# Substitutions in a nanobody against glutaminyl-tRNA synthetase

The target is glutaminyl-tRNA synthetase from Flavobacteriaceae, possibly a single domain of it.

Target sequence: MKKTVLILGLLFSFIACKKNYTSYNNVQAEASCGQCMFDMDGSGCDLAVKIEEEYYFIEGTAIDDYGDAHADDGFCKAIKKVTISGKAANGKINVSSFKINEE

Starting nanobody, numbered sequentially along the chain: QVQLVESGGGLVQAGGSLRLSCAASGSITGIFFMGWYRQAPGKQRELVAAIYRKGGTDYADSVKGRFTLSRDNAKNTVYLQMNSLKPEDTAVYYCNVFAGVDYWGQGTQVTVSS

Predicted complex (target, then binder):
């Protein structure tokens, strides 16, 4: 009677998760208003990035830091190609660099 | 074709209130945001207020706490309640809808006398 139950209990004891993050170093991505252009959760217009199949709201810089967000080429009206570095976790990326690509 | 029709502008004394309305005459699909811009003589057009598809709002710093943007849930009309008006609010106010392209109203004059 001291069967598989002991093994299952040991597996339970080793599920101690630390906070994990994904690091990005100078990767190509698309940035825009997350809620409007990427259909992300929330009610506002906050700067976000799509990196491959992952979507993150951006921390460390804001949508208004890049001129008029509601201008024709602003992040509320356009998706722009960017080069980004940062740490991503919990649907957010803390950027260490964020540059809008030329051309 | 879609037309945006503004109403509610006019002359008001400083400290007064106005309510602007903007109604769309047709269907617009894929709306990202709706709102109001203004242009004073000798100035560039500036955003006054925007309401986003999911209901959030943004305001120019100069109007925060005095202006309130709201939307009819039928999604064809936005309102701008302008309280505590100042002479520097004098401008032509333009309704705007952005849905991948811009739709603009003809503008309504707001004049705030001291």
């Amino acid at each position: 009677m001291k069967k598989t139950v002991l093994i299952l209990g040991l597996l339970f004891s080793f599920i101690a998760c630390k906070k994990n993050y994904t690091s990005y170093n100078n990767v190509q991505a698309e940035a825009s208003c997350g809620q409007c252009m990427f259909d992300m959760d929330g009610s506002g217009c906050d700067l976000a990035v799509k990196i491959e199949e992952e979507y993150y709201f951006i921390e460390g810089t804001a949508i208004d830091d890049y001129g008029d967000a509601h201008a024709d080429d602003g992040f509320c009206k356009a998706i722009k190609k960017v080069t980004i570095s940062g740490k991503a976790a919990n649907g957010k990326i803390n950027v260490s660099s964020f540059k809008i690509n030329e051309e | 074709q879609v037309q945006l029709v503004e109403s509610g502008g006019g002359l008001v004394q400083a400290g007064g209130s106005l309510r602007l309305s903007c109604a769309a005459s047709g269907s617009i699909t894929g709306i990202f945001f709706m709102g109001w811009y203004r242009q004073a003589p000798g100035k560039q057009r500036e955003l006054v207020a925007a309401i986003y598809r999911k209901g959030g709002t943004d305001y120019a710093d100069s109007v925060k706490g005095r202006f309130t943007l709201s939307r009819d849930n039928a999604k064809n009309t936005v309102y701008l309640q302008m309280n505590s008006l100042k002479p520097e609010d004098t401008a032509v106010y333009y309704c705007n809808v952005f849905a991948g392209v811009d739709y603009w109203g003809q503008g309504t004059q707001v004049t705030v006398s001291s």

All structures and binding effects here are computed predictions, not laboratory measurements.

## Trial 1

With F to N at position 32, F to L at position 98 and V to T at position 101, the binder is predicted to far outperform the starting design.

In CDR1, N32 keeps the phenylalanine's contact with target M37, and its amide adds a hydrogen bond to the target's C36 backbone. In CDR3, F98 rested against target K77, while L98 reaches both K77 and M37. Position 101 makes no lasting contact either way. Elsewhere, binder R45 gains a salt bridge to target D72, and binder F33 loses target C76 and K77. The credit cannot be divided, and all three substitutions enter the working design.

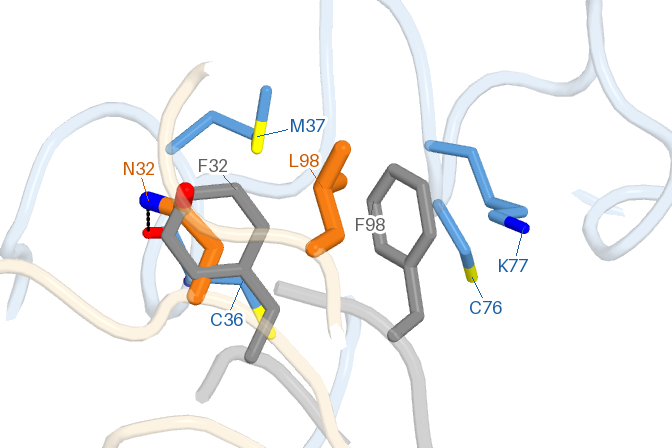
Substitutions at binder positions 32 and 98 beside target C36, M37, C76 and K77, with old side chains gray, new ones orange and target residues blue. The close-ups each come from a single predicted structure, whose polar contacts are dashed; only those that persist from model to model count as bonds in the text.

## Trial 2

Changing G to R at position 30 and D to H at position 58 seems, in the model, to enhance affinity.

R30 only grazes target D39. In CDR2, D58 had no steady partner, whereas H58 lies against target H70. That ring contact is a plausible source of the gain, though it is not tested alone. Both substitutions are kept.

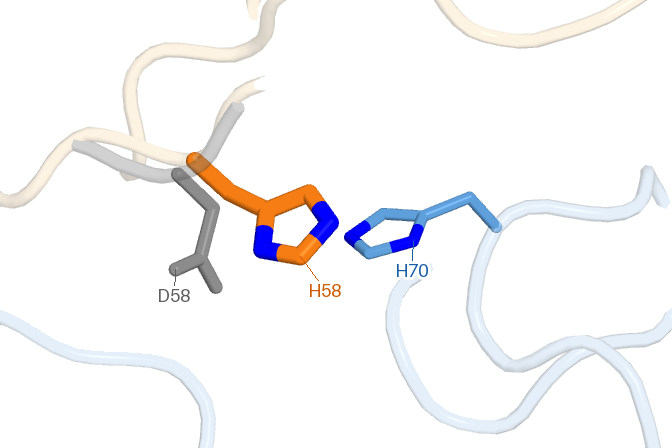
D to H at binder position 58, with target H70.

## Trial 3

Per the model, N to K at position 32, K to H at position 54 and D to W at position 102 probably lower affinity sharply.

The variant cannot be placed reliably, so its contacts are unknown. Besides replacing N32, it gives up the salt bridges from binder K54 to target D39 and from binder D102 to target K77. Histidine is mostly neutral and tryptophan uncharged, so lost charge pairing may contribute. The working design stays.

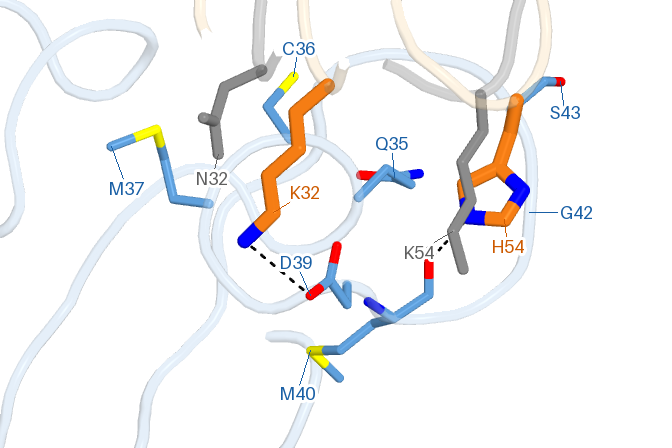
Substitutions at binder positions 32 and 54, near target C36, M37, D39 and M40.

## Trial 4

Here's the takeaway for N to F at position 32 and L to D at position 98: predicted binding deteriorates greatly.

No dependable pose emerges. A phenylalanine side chain cannot hydrogen-bond to the target's C36 backbone, and aspartate puts a charge where leucine met the nonpolar side chain of target M37. Having target K77 nearby evidently does not compensate. Neither substitution is kept.

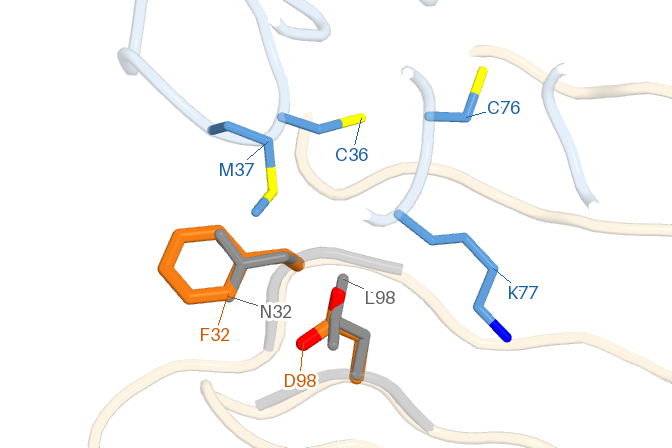
Substitutions at binder positions 32 and 98, overlaid on the working design's pose with target C36, M37, C76 and K77.

## Trial 5

Given H to Q at position 58, N to Q at position 96 and D to N at position 102, the binder is expected to fall far short of the working design.

Its placement is uncertain. In the working design, H58 meets target H70, while N96 and D102 hold target K77 through a hydrogen bond and a salt bridge. Removing a ring, lengthening an amide and neutralizing a charge may together disturb both sites. The variant is dropped.

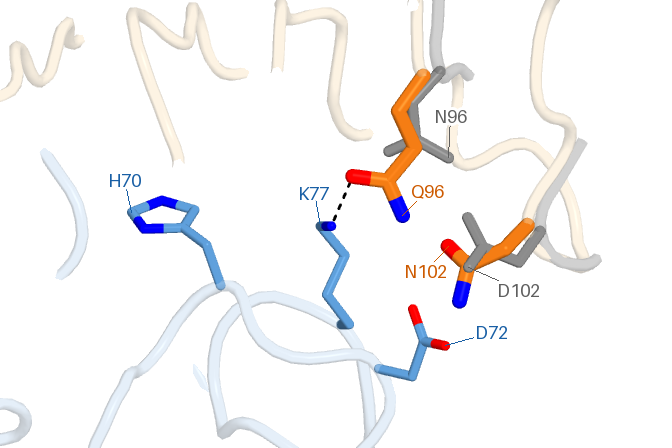
Substitutions at binder positions 96 and 102, with target H70, D72 and K77.

## Trial 6

Changing N to D at position 32, G to N at position 55 and L to F at position 98 seems to diminish predicted affinity greatly.

D32 loses the hydrogen bond to target C36 and only brushes C36 and M37, probably because a carboxylate cannot donate to a backbone carbonyl. F98 keeps target K77 but loses M37. Position 55 skims target S43 before and after, and binder K54 loses part of its hold on target D39. Nothing carries forward.

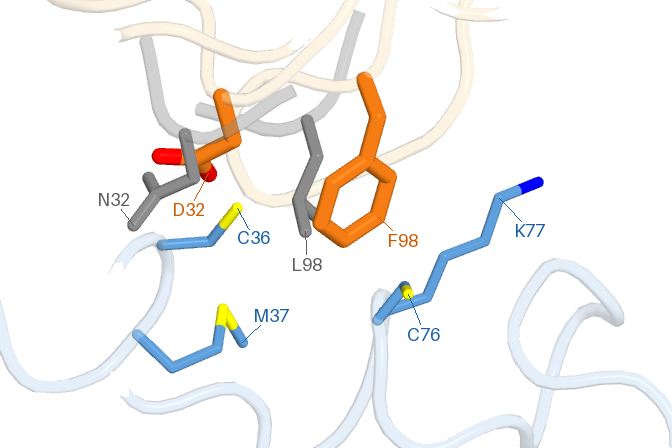
Substitutions at binder positions 32 and 98, with target C36, M37, C76 and K77.

## Trial 7

Per the model, R to G at position 30, N to F at position 32 and H to D at position 58 probably cause a large drop in affinity.

The model finds no convincing pose. This variant differs from the trial 1 design only at position 32, which suggests that N32, with its hydrogen bond to target C36, matters in its own right. The working design is unchanged.

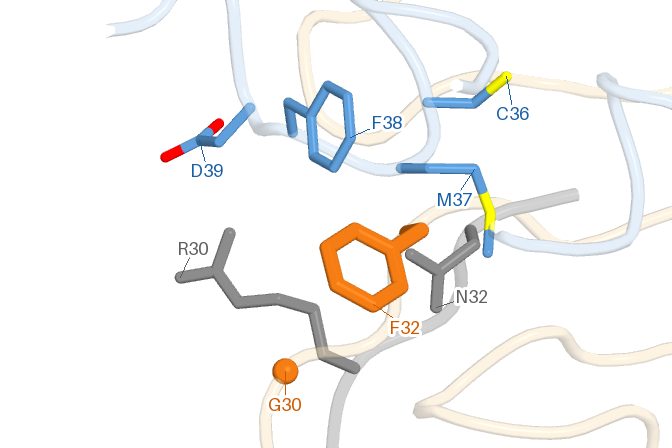
Substitutions at binder positions 30 and 32, with target C36, M37, F38 and D39.

## Trial 8

For N to K at position 32 and L to F at position 98, the takeaway is that computed binding deteriorates.

K32 still hydrogen-bonds to the target's C36 backbone, but lies against C36 instead of M37. F98 again reaches only target K77. Both positions thus let go of M37, a likely cost, although binder R53 and K54 also shed contacts. Both substitutions are discarded.

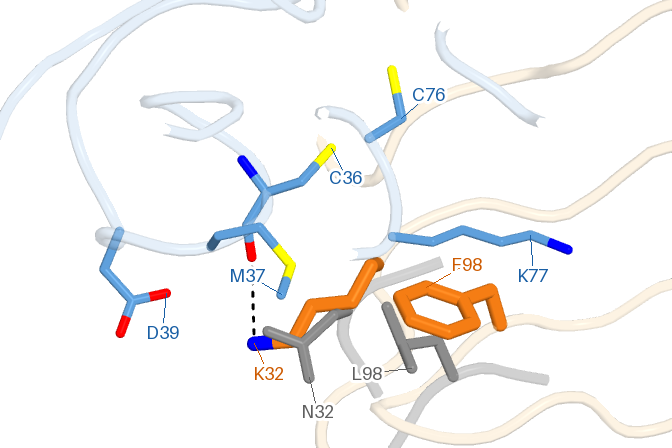
Substitutions at binder positions 32 and 98, with target C36, M37, D39 and K77.

## Trial 9

With N to S at position 96 and L to Y at position 98, the binder is predicted to underperform the working design by a wide margin.

The shorter S96 loses the hydrogen bond to target K77. Y98 touches K77 and bonds to its backbone, but both it and N32 are out of contact with target M37. Even a new salt bridge from binder R30 to target D39 does not make up the difference. The working design stands.

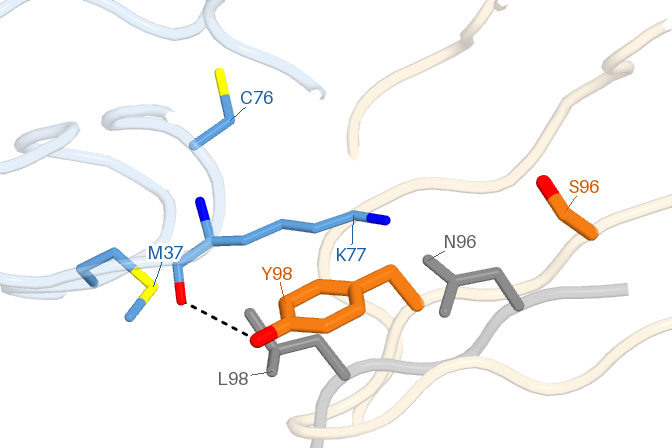
Substitutions at binder positions 96 and 98, with target M37, C76 and K77.

## Trial 10

Changing Y to F at position 52, G to V at position 56 and N to L at position 96 seems to cut modelled affinity severely.

The resulting complex is too uncertain to read. Binder Y52 had nestled against target C36, G44 and C45 and hydrogen-bonded to H70, a bond phenylalanine cannot supply. Leucine likewise cannot replace N96's bond to target K77, and valine may crowd the backbone pairing of G56 with target S43. None is adopted.

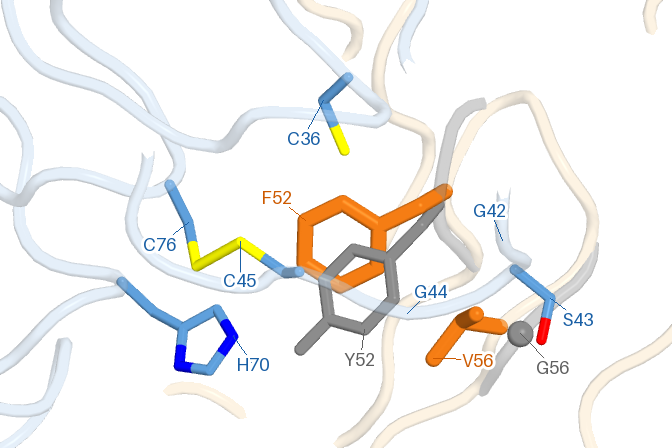
Substitutions at binder positions 52 and 56, overlaid on the working design's pose with target C36, S43, G44, C45 and H70.

## Trial 11

Per the model, G to I at position 55, G to K at position 56 and H to N at position 58 probably lower affinity substantially.

No trustworthy pose results. Both glycines sit by target S43, and large side chains may obstruct that approach or strain the CDR2 turn. The ring that met target H70 is also gone. The variant is set aside.

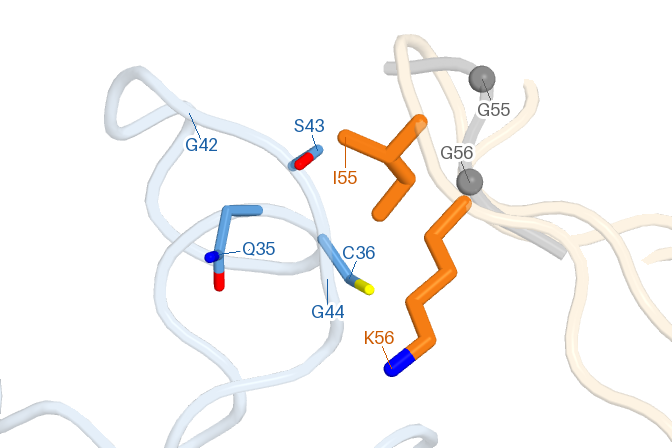
Substitutions at binder positions 55 and 56, near target G42, S43 and G44.

## Trial 12

Here's the takeaway for R to G at position 30 and M to E at position 34: predicted binding improves.

R30 had only a glancing contact with target D39, and G30 has no steady one. Neither does position 34, before or after. Binder K54 adds a contact with target S43, but the contacts do not clearly explain the gain. Both substitutions join the working design.

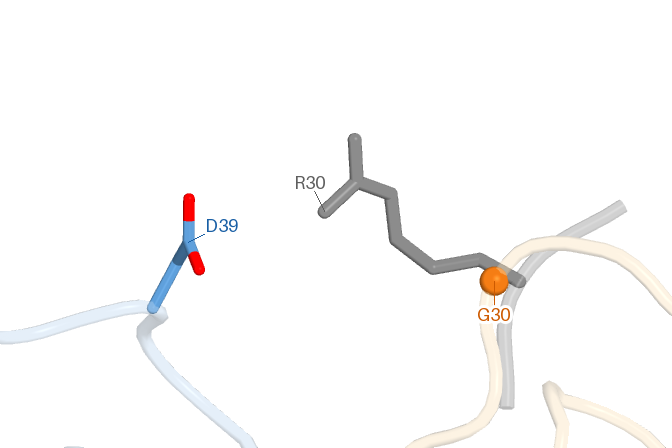
R to G at binder position 30, with target D39.

## Trial 13

Carrying Y to N at position 52, R to V at position 53 and G to N at position 55, the binder is computed to trail the working design by far.

The model cannot settle on a pose. Asparagine lacks the broad ring that Y52 laid on target C36, G44 and C45, and valine cannot reproduce R53's salt bridge to target D39. Either loss could matter, and the working design stays.

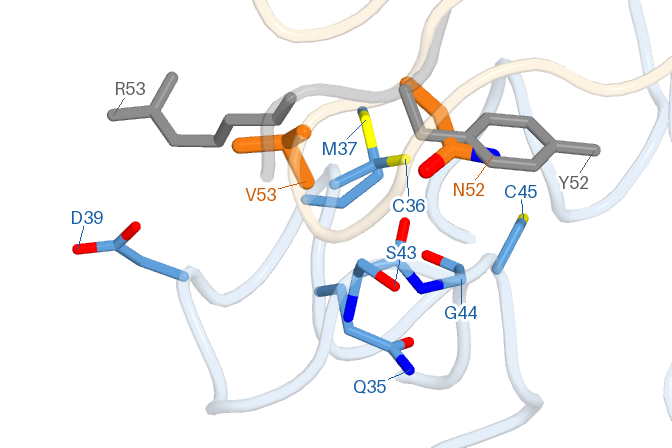
Substitutions at binder positions 52 and 53, overlaid on the working design's pose with target C36, D39, G44 and C45.

## Trial 14

Changing N to D at position 32, F to A at position 33 and D to S at position 102 seems to diminish expected affinity markedly.

The binding arrangement is unresolved. Likely costs include N32's hydrogen bond to target C36 and F33's ring against target H70. Serine ends D102's like-charge encounter with target D72, but also its salt bridge to target K77. All three are dropped.

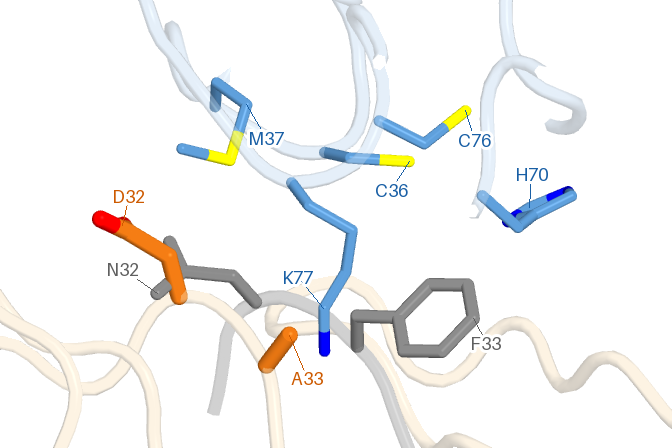
Substitutions at binder positions 32 and 33, with target C36, M37, H70 and K77.

## Trial 15

Per the model, N to Y at position 32 and N to R at position 96 probably weaken affinity a great deal.

The pose is again unreliable. Tyrosine may fit poorly where the small amide met target C36 and M37, and arginine puts a positive charge where N96 bonded to the positive target K77. Both asparagines remain.

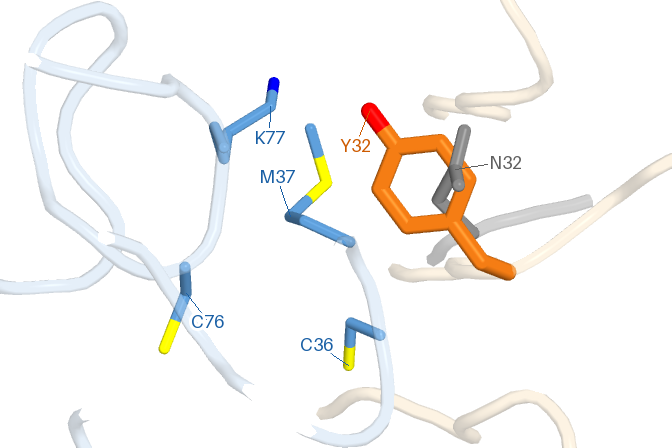
N to Y at binder position 32, overlaid on the working design's pose with target C36, M37, C76 and K77.

## Trial 16

For N to R at position 32 and K to N at position 54, the takeaway is that modelled binding deteriorates.

R32 keeps the contacts with target C36 and M37 and adds a salt bridge to D39. N54 bonds to the target backbone at M40 and G42 but loses lysine's contacts with D39 and S43, and binder G56 loses its bond to S43. The cost therefore plausibly lies in CDR2. Neither substitution is kept.

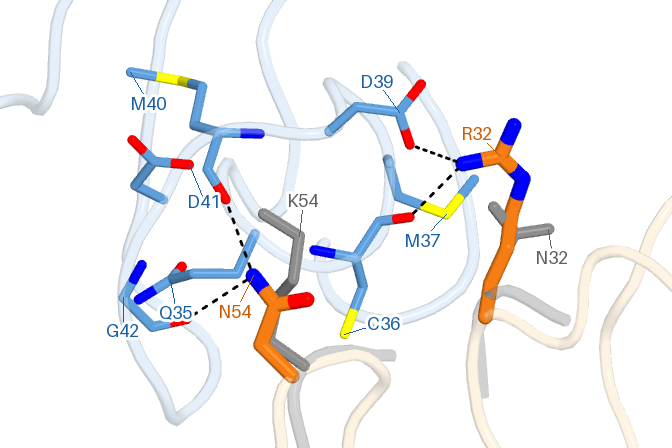
Substitutions at binder positions 32 and 54, with target C36, M37, D39, M40 and G42.

## Trial 17

With K to G at position 54 and H to S at position 58, the binder is predicted to perform far below the working design.

G54 merely skims target G42 and S43, losing lysine's salt bridge to D39 and its bonds to the D39 and M40 backbone. S58 no longer holds target H70. Both side chains appear too small for their predecessors' roles, and neither is adopted.

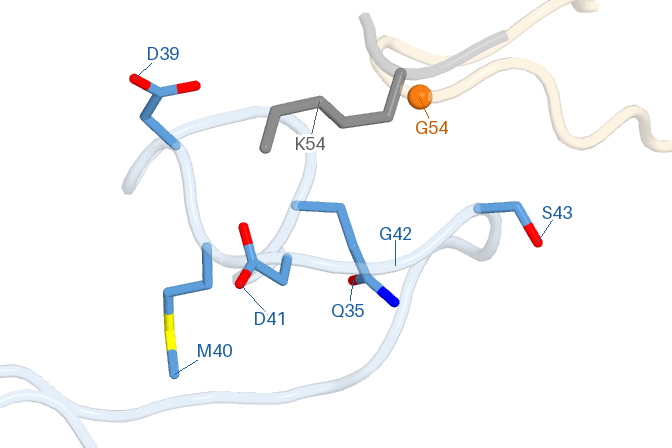
K to G at binder position 54, with target D39, M40, G42 and S43.

## What this target favors

The best design comes from trial 12 and is predicted to bind far better than the start, with a confidently modelled interface. It differs from the start by N32, E34, H58, L98 and T101.

Final sequence: QVQLVESGGGLVQAGGSLRLSCAASGSITGINFEGWYRQAPGKQRELVAAIYRKGGTHYADSVKGRFTLSRDNAKNTVYLQMNSLKPEDTAVYYCNVLAGTDYWGQGTQVTVSS

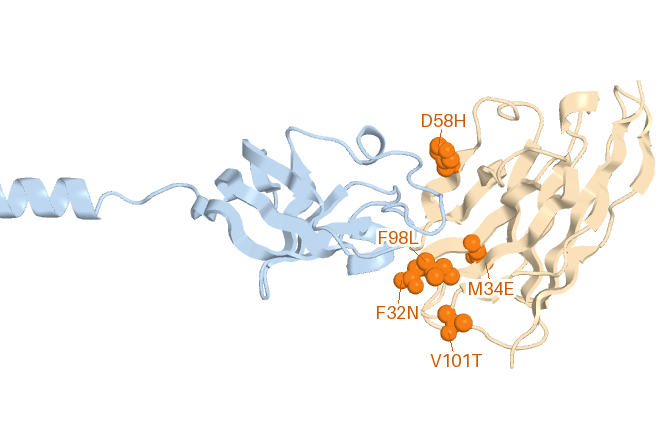
The final complex, with the target pale blue, the binder pale orange and side chains that differ from the start as orange spheres.

Because the substitutions came in groups, preferences at single positions are inferences. Around target C36 and M37, the predictions favor a small hydrogen-bond donor at binder position 32 and leucine at 98, both touching M37. Target D39 suits the positive binder residues R53 and K54, with glycines at 55 and 56 letting the loop approach target S43. Target H70 is best met by binder rings at 33, 52 and 58, including tyrosine's hydroxyl at 52, supported by framework Y37 and L47. Target K77 pairs with the binder's N96 amide and D102 carboxylate, and target D72 with binder R45.

The predictions disfavor variants with aromatic or acidic side chains at binder positions 32 or 98, bulk at 55 and 56, a lost ring beside target H70, or a lost charge at 53, 54 or 102. They give no reason to trade these contacts for a new salt bridge elsewhere.